The target is SAMN02949497_4546, a small protein of the UPF0250 family from Gammaproteobacteria. Its site consists mostly of beta strands, together with a loop near the N-terminus and a small part of a helix.

Target sequence: MSHASPLQFPCEFPIKAFGLDNGGFTQLVAEIARRHAPGLDDEAVTSRPSKGGKYLSVTLLIQAENQAQLDAIYRDLSACAEVVMAL

The binder was a nanobody (VHH) of 121 residues, with this starting sequence: EVQLLESGGGEVQPGGSLRLSCAASGFTGSFLGEHWYRQAPGKQREWVSTIFIDGDTSYASSVKGRFTISRDNAKNTLYLQMSSLRAEDTAVYYCAKAPGKGPPSPGFLYWGQGTLVTVKP

The predicted pose of the binder on its target:
């Protein structure tokens, strides 16, 4: 069972994913998030080279409706082979 | 056991500044993400700002340009510099930190006890 969330929804919440840039990593991360947060707009998705330059860091500012939604995004990011780490 | 202790809250006039601190103990390592949340009277907690382990920062739209998150790794302390404070910033401010293992979602964060910031007209 999910832990009870201390947050009131809806709320803003930032998620970050790291992975090697294969030319589509930002799109892949955004697609995963949109499966659970279909209203995620393009302005809420930003990316930059990670420290050291080998990885791409993608930040998603999620307008989260409930805890299960956030947990699902993290679960799918963790299951994605291209995602080295989600924060 | 991880313990987070906020400090630096207080009463301030509109347009004023405060610096909040969050000292962590009982943890050996780095947190993946370190956050500030706030809870205004009669409301629930809302996210304010995050600094990630890679040093990148993110801000809620309501505070962007006015608040700055930072940390001092040597002191294991998280900071929130608040400027241009407004009445709507009145809240109990909480630090919350994501451990190195386990899900980083808000239901699994370590939380502090909070520090009160009051912006009086």
């Amino acid at each position: 069972m999910s832990h009870a969330s201390p947050l009131q929804f809806p709320c803003e919440f930032p998620i970050k994913a790291f992975g090697l840039d294969n030319g589509g990593f930002t799109q892949l991360v955004a697609e995963i998030a949109r499966r659970h947060a279909p209203g995620l707009d393009d302005e809420a998705v930003t990316s930059r080279p990670s420290k050291g330059g080998k990885y791409l860091s993608v930040t998603l500012l999620i307008q989260a409706e409930n805890q299960a939604q956030l947990d699902a995004i993290y679960r799918d990011l963790s299951a994605c082979a291209e995602v080295v780490m989600a924060l | 056991e991880v313990q987070l202790l906020e400090s630096g809250g207080g009463e301030v006039q509109p347009g004023g500044s405060l610096r909040l601190s969050c000292a962590a103990s009982g943890f050996t390592g780095s947190f993946l993400g370190e956050h500030w949340y706030r809870q205004a009277p009669g409301k629930q907690r809302e996210w304010v700002s995050t600094i990630f382990i890679d040093g990148d920062t993110s801000y809620a739209s309501s505070v962007k340009g006015r608040f700055t998150i930072s940390r001092d790794n040597a002191k294991n302390t998280l900071y929130l510099q608040m400027s241009s404070l407004r009445a709507e910033d009145t809240a109990v401010y909480y630090c919350a930190k994501a451990p190195g293992k386990g899900p980083p979602s808000p239901g699994f964060l370590y939380w502090g006890q909070g520090t009160l910031v009051t912006v009086k007209p």

All structures and binding outcomes here were computed, and none was measured. Each round mutated the best design so far, called the reference, and a variant replaced the reference only if it ranked higher.

Round 1 introduced L32I in CDR1, where the binder's leucine lay against target Leu87. With L32I in place, the target was predicted to be engaged better than by the starting design, and the variant became the reference. Ile32 also rested on target Leu87. Moving the side-chain branch closer to the backbone may have adjusted the local fit, but the contacts did not explain the gain.

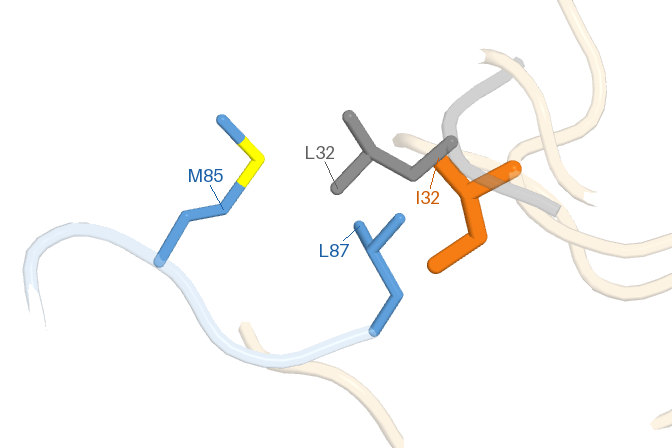
L32I is shown with the old side chain in gray, the new one in orange, and target Met85 and Leu87 in blue. Only one of the repeated predictions is pictured each time, with dashes for its possible hydrogen bonds; the discussion ignores those that don't recur across predictions.

Round 2 tested A98Q in CDR3, at an alanine with no consistent contact with the target. When A98Q was introduced, predicted binding held steady, and the reference was kept. Gln98 only grazed target Leu87, but the pose shifted. Binder Gln44 gained a backbone hydrogen bond to target Gln8, while binder Pro104 and Pro106 settled against target Leu87 and Leu7, respectively. These additions apparently brought no net advantage.

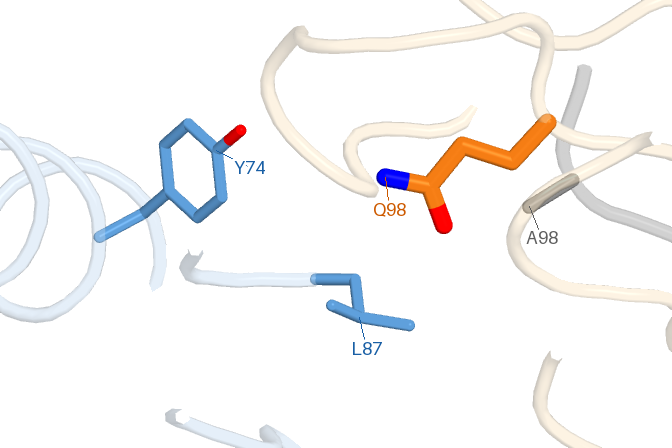
A98Q is shown with target Tyr74 and Leu87.

Round 3 made P106L in CDR3, where the proline sat against target Phe13, Leu70 and Tyr74. The P106L variant lost predicted affinity and was set aside. Leu106 kept none of that packing and merely brushed target Asp71. The longer side chain probably fitted poorly where the compact ring had been.

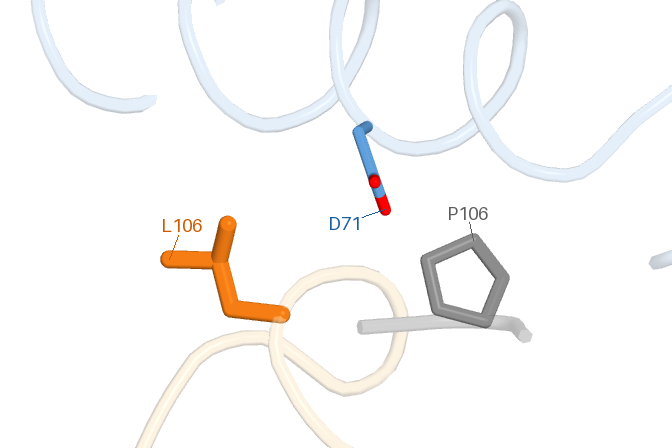
P106L is shown with target Asp71, the old binder laid onto the new pose.

Round 4 brought F52L to CDR2, where the phenylalanine contacted target Pro14, Lys16 and Leu87. Carrying F52L, the binder was expected to bind far worse than the reference, which stayed in place. The variant could not be reliably positioned on the target. A broad, flat ring can span a proline, a leucine and the hydrocarbon stem of a lysine, and the smaller replacement presumably could not.

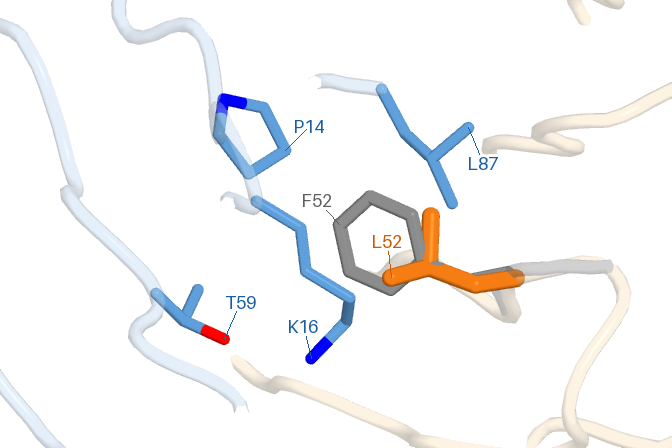
F52L is laid onto the earlier design's pose, with target Pro14, Lys16, Thr59 and Leu87.

Round 5 examined T50Q, at a CDR2 threonine that rested on target Pro14. According to the model, T50Q probably impaired recognition of the target severely, and it was dropped. No dependable pose emerged from which to read new contacts. Binder Trp47 and Phe52 also gathered around that proline, so there may have been too little room for a long, polar glutamine.

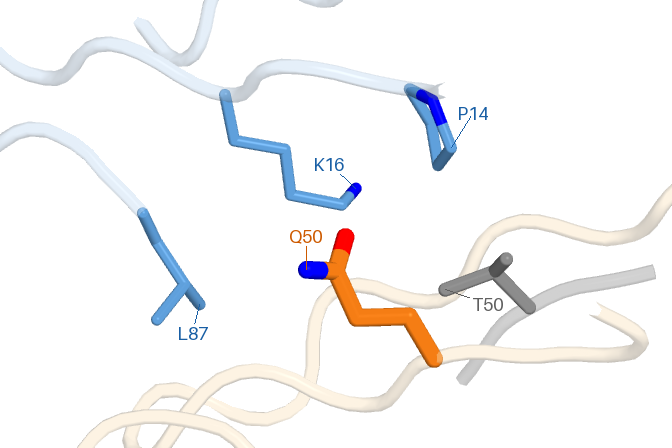
T50Q is shown with target Pro14, Lys16 and Leu87.

Round 6 combined two mutations, S58P/A98Q. Binder Ser58, in CDR2, had lightly touched target Thr59, and binder Ala98 had no lasting partner. With S58P/A98Q in place, the target was engaged better in the prediction, and both mutations entered the reference. Pro58 just reached target Pro14 and Gln98 just reached target Leu87. Farther away, binder Gln44 gained packing against target Pro6 and Leu7 and a backbone hydrogen bond to target Gln8.

Such faint direct contacts suggested an indirect effect on how the nanobody sat. A98Q alone had been neutral, but S58P was not tested alone, so the gain could have come from the proline or from the pairing.

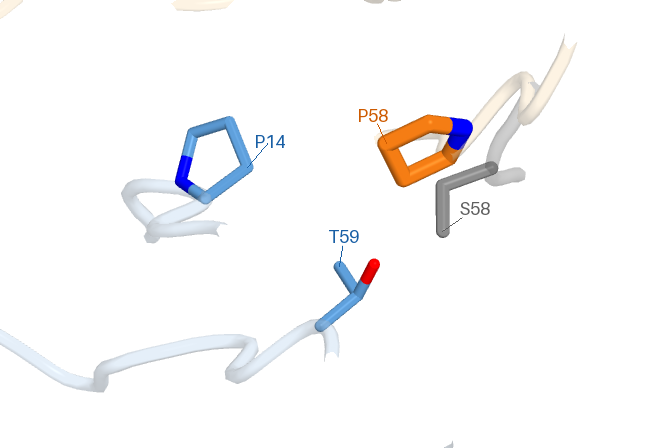
S58P is shown with target Pro14 and Thr59.

Round 7 tried P106V, at a binder proline that now lay against target Pro6 and Leu7. When P106V was introduced, computed binding stayed about level, and the reference kept its proline. Val106 still leaned on target Leu7. Valine is closer to proline in size than leucine is, which may explain the tolerance, although the position's surroundings had also changed since round 3.

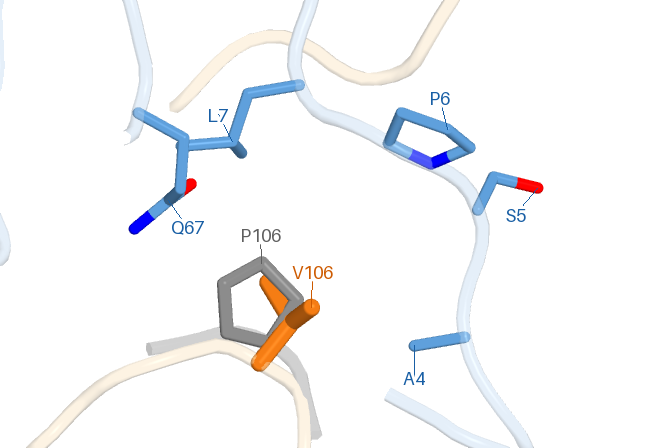
P106V is shown with target Ala4, Ser5, Pro6, Leu7 and Gln67.

Round 8 applied F52Q to the binder ring that spanned target Pro14, Lys16 and Leu87. The F52Q variant suffered a large loss of predicted affinity and was discarded. Of those three partners, Gln52 retained only Lys16, and the pose shifted. Binder Tyr37 left target Leu7, while binder Gln44 traded target Pro6 and Leu7 for Pro10. A polar amide was probably a poor cover for this nonpolar patch, and the disturbance seemed to spread to the framework.

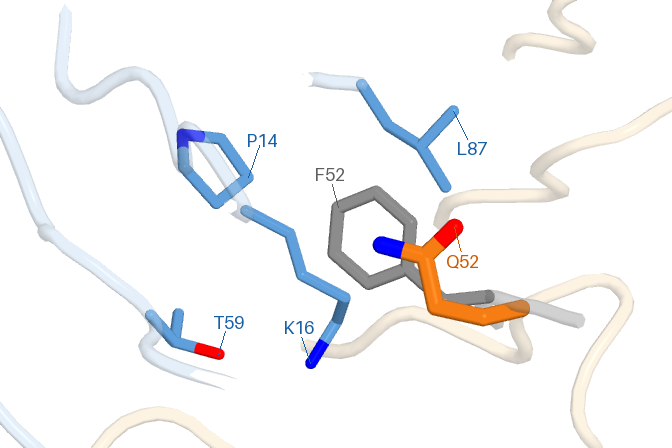
F52Q is shown with target Pro14, Lys16, Thr59 and Leu87.

Round 9 introduced F108R in CDR3, where the phenylalanine lay against target His3. Carrying F108R, the binder was predicted to bind better than the reference, and it took over that role. Arg108 made no persistent contact with the target, so no new interaction accounted for the gain. A charged side chain may simply have suited this position better than an aromatic one.

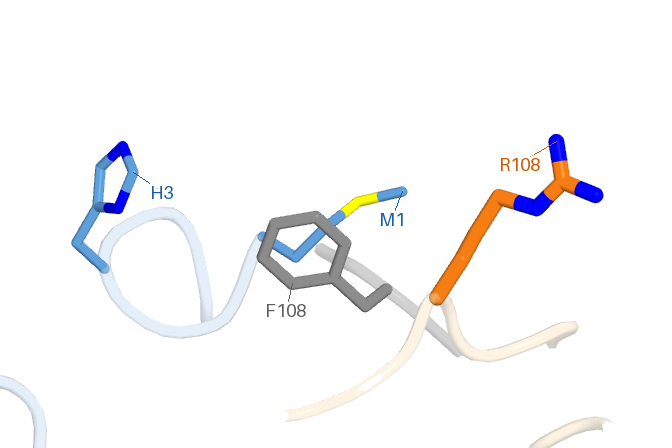
F108R is shown with target Met1 and His3.

Round 10 made I32L, restoring the starting residue where the binder's isoleucine contacted target Leu87. By the model's estimate, I32L probably enhanced recognition of the target, and it was carried forward. Leu32 kept the same partner, and the differences appeared elsewhere. Binder Arg45 came against target Leu7, binder Trp111 met target His3, and binder Gly102 formed a main-chain hydrogen bond with the backbone of target Ala86.

The opposite exchange had been favored in round 1. The preference between these two isomers therefore seemed to depend on the rest of the binder, which had acquired three mutations in between.

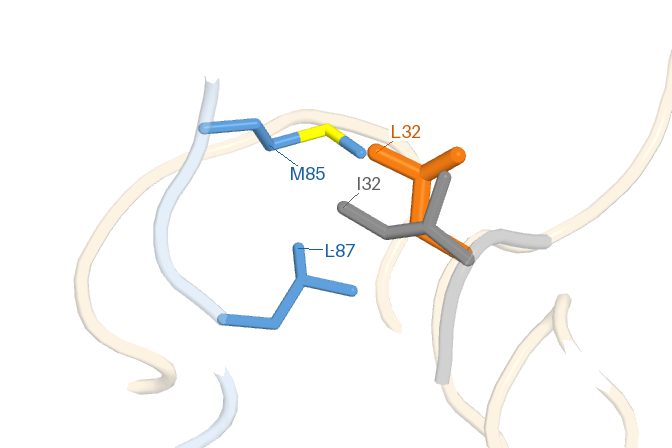
I32L is shown with target Met85 and Leu87.

Round 11 tested Y59T in CDR2, where the tyrosine only skimmed target Leu61. With Y59T in place, the target was predicted to be engaged about as well as before, and the reference did not change. Thr59 had no stable contact with the target, which suggested that the ring's marginal touch had contributed little.

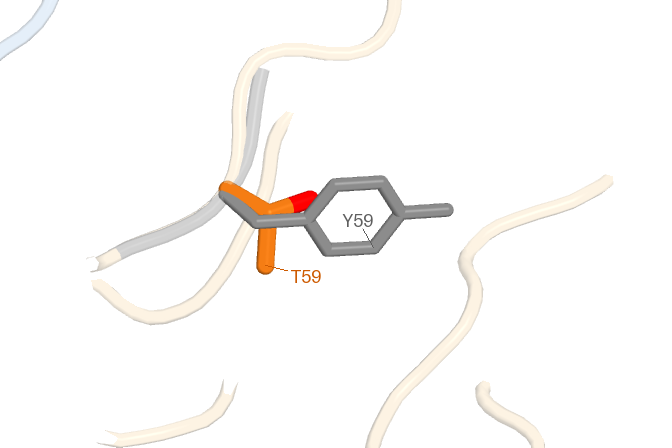
Y59T is shown with no target residue close enough to be drawn.

Round 12 placed G102P in CDR3, at the glycine whose backbone was hydrogen-bonded to that of target Ala86. When G102P was introduced, modelled binding declined steeply, and the glycine was retained. Pro102 lay against target Met85 and Leu87, but the hydrogen bond was gone and the pose had moved. Binder Gln44 gave up target Pro6 and Gln8 for Pro10, binder Tyr37 bonded to the backbone of target Glu12, and binder Ile53 reached target Leu87.

Proline lacks an amide hydrogen and restricts the backbone, and either property could have prevented pairing with the target strand. The new contacts evidently did not compensate.

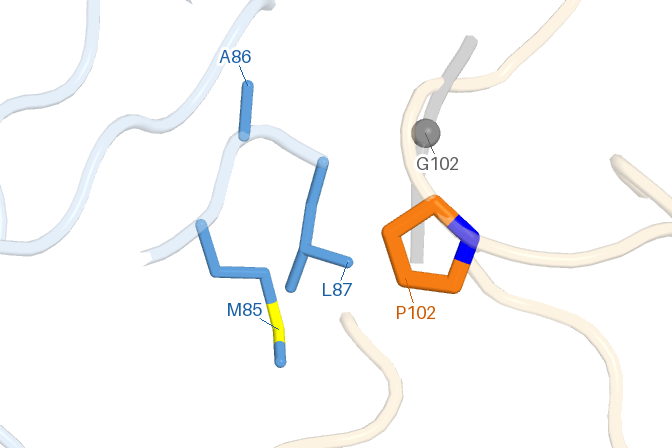
G102P is shown with target Met85, Ala86 and Leu87.

Round 13 examined D54L in CDR2. The aspartate lay against target Lys16 and Phe18 and formed a salt bridge with that lysine, a backbone hydrogen bond to target Arg48 and a hydrogen bond to target Ser57. The D54L variant lost a great deal of predicted affinity and was not kept. It adopted a different pose, in which Leu54 scarcely reached target Met85. Leucine resembles aspartate in shape, but its side chain has no charge and makes no hydrogen bonds, so loss of the polar network was the likely cause.

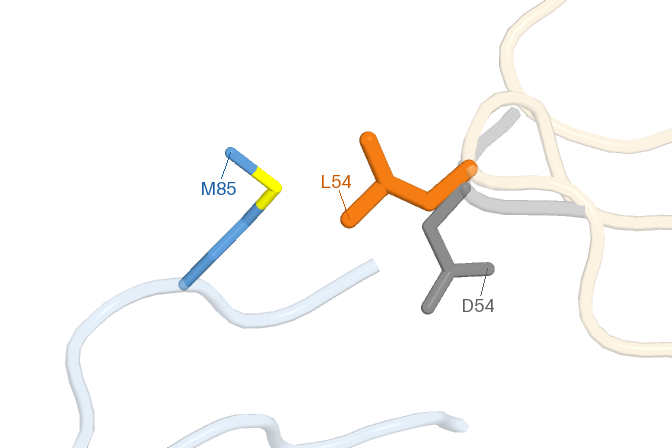
D54L is shown with target Met85, the old binder laid onto the new pose.

Round 14 made Q98A, reverting the binder glutamine that grazed target Leu87. Carrying Q98A, the binder was expected to bind worse than the reference, so Gln98 stayed. Ala98 had no regular partner, and the contacts that binder Arg45, Gly102 and Trp111 had gained in round 10 disappeared. This isolated a contribution from the glutamine in this background, perhaps through support of the CDR3 conformation, even though it had been neutral in round 2.

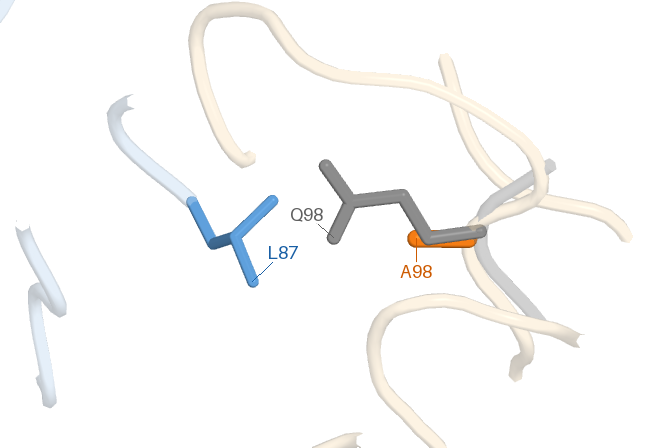
Q98A is shown with target Leu87.

Round 15 tried G102L, again at the binder glycine paired with the backbone of target Ala86. Per the model, G102L probably impaired recognition of the target, and it was set aside. Leu102 made no sustained contact. Binder Arg45, Pro104 and Trp111 also parted from target Leu7, Phe13 and His3, respectively. Leucine keeps its amide hydrogen yet still lost the bond, so the loop probably relied on glycine's small size or backbone freedom, with proline the harsher substitute.

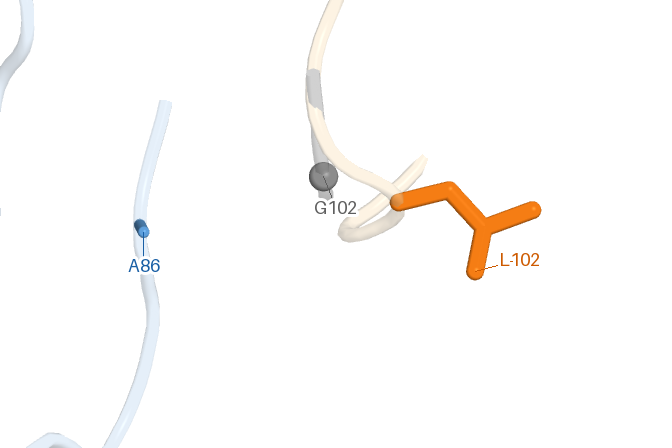
G102L is shown with target Ala86.

Round 16 introduced D56T in CDR2. This aspartate lay against target Lys16 and Arg48, formed salt bridges with both, and hydrogen-bonded to target Thr59. With D56T in place, computed engagement of the target was about the same, and the reference kept its aspartate. Thr56 hydrogen-bonded to target Lys16 and rested on target Arg48. Surface salt bridges often yield little net energy because the charges must shed water to pair, so a small polar residue may have been enough.

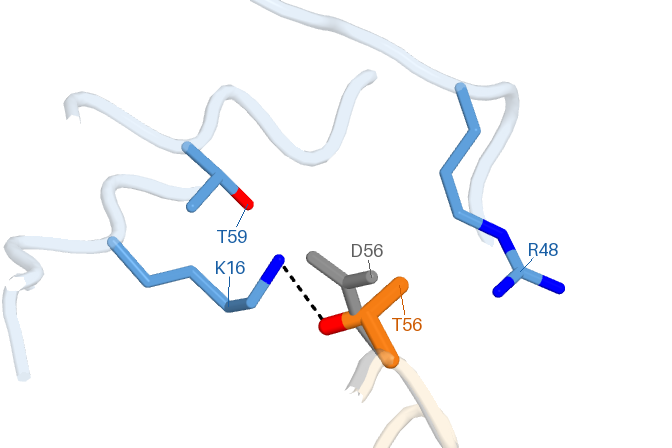
D56T is shown with target Lys16, Arg48 and Thr59.

Round 17 repeated F52L in the updated reference, where the phenylalanine still contacted target Pro14, Lys16 and Leu87. When F52L was introduced, predicted binding fell sharply, and the reference stood. Once again no trustworthy pose was found. The gains made elsewhere since round 4 had apparently not reduced the dependence on the ring.

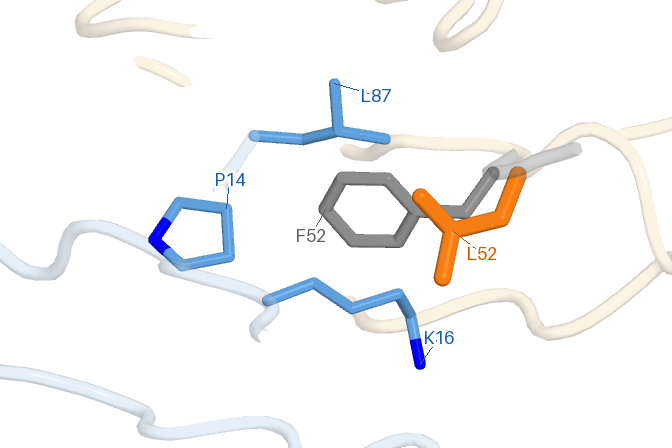
F52L is laid onto the earlier design's pose, with target Pro14, Lys16 and Leu87.

Round 18 tested F52I, replacing the same binder ring on the same three target residues. The F52I variant lost much of its predicted affinity and was rejected. It could not be placed on the target with confidence. Together with the leucine and glutamine results, this suggested that the patch favored the size and flatness of phenylalanine, and that hydrophobicity alone was insufficient.

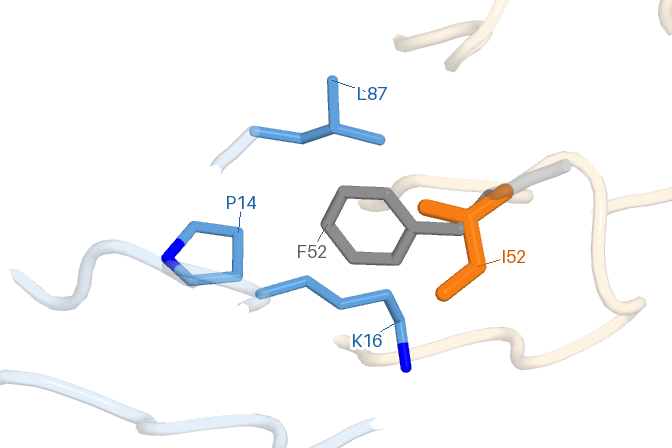
F52I is laid onto the earlier design's pose, with target Pro14, Lys16 and Leu87.

The best design overall was the reference established in round 10: EVQLLESGGGEVQPGGSLRLSCAASGFTGSFLGEHWYRQAPGKQREWVSTIFIDGDTPYASSVKGRFTISRDNAKNTLYLQMSSLRAEDTAVYYCAKQPGKGPPSPGRLYWGQGTLVTVKP

It differed from the start by S58P/A98Q/F108R, ranked far above it, and had a confidently predicted interface.

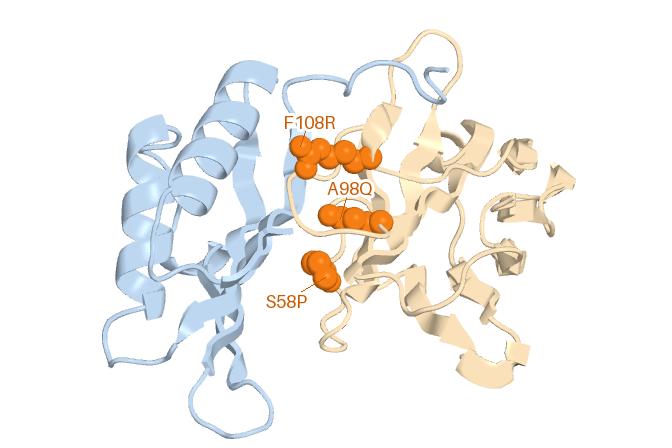
The whole final complex is shown with the target in pale blue, the binder in pale orange, and the S58P/A98Q/F108R side chains as orange spheres.

For this target, the predictions favored a binder anchored on the strands through CDR2. That meant an aromatic Phe52 over target Pro14, Lys16 and Leu87, a compact Thr50 beside target Pro14, and an acidic Asp54 engaging target Lys16, Arg48 and Ser57. In CDR3 they favored Gly102 for backbone pairing with target Ala86, along with Gln98 and Arg108, whose benefits appeared indirect. Binder Pro103 and Pro104 covered target Tyr74. The framework also took part, with Tyr37, Gln44, Arg45 and Trp111 along the target's N-terminal loop and Trp47 on its strands, although these residues and the two prolines were never varied.

There was more latitude at binder positions 56 and 59, which accepted threonine, at 106, which accepted valine, and at 32, where the choice of leucine or isoleucine depended on context. The binder changes to avoid, as predicted, were an aliphatic or polar replacement for the ring at 52, a long polar side chain at 50, a hydrophobic one at 54, a rigid or bulky residue at 102, and probably added bulk at 106.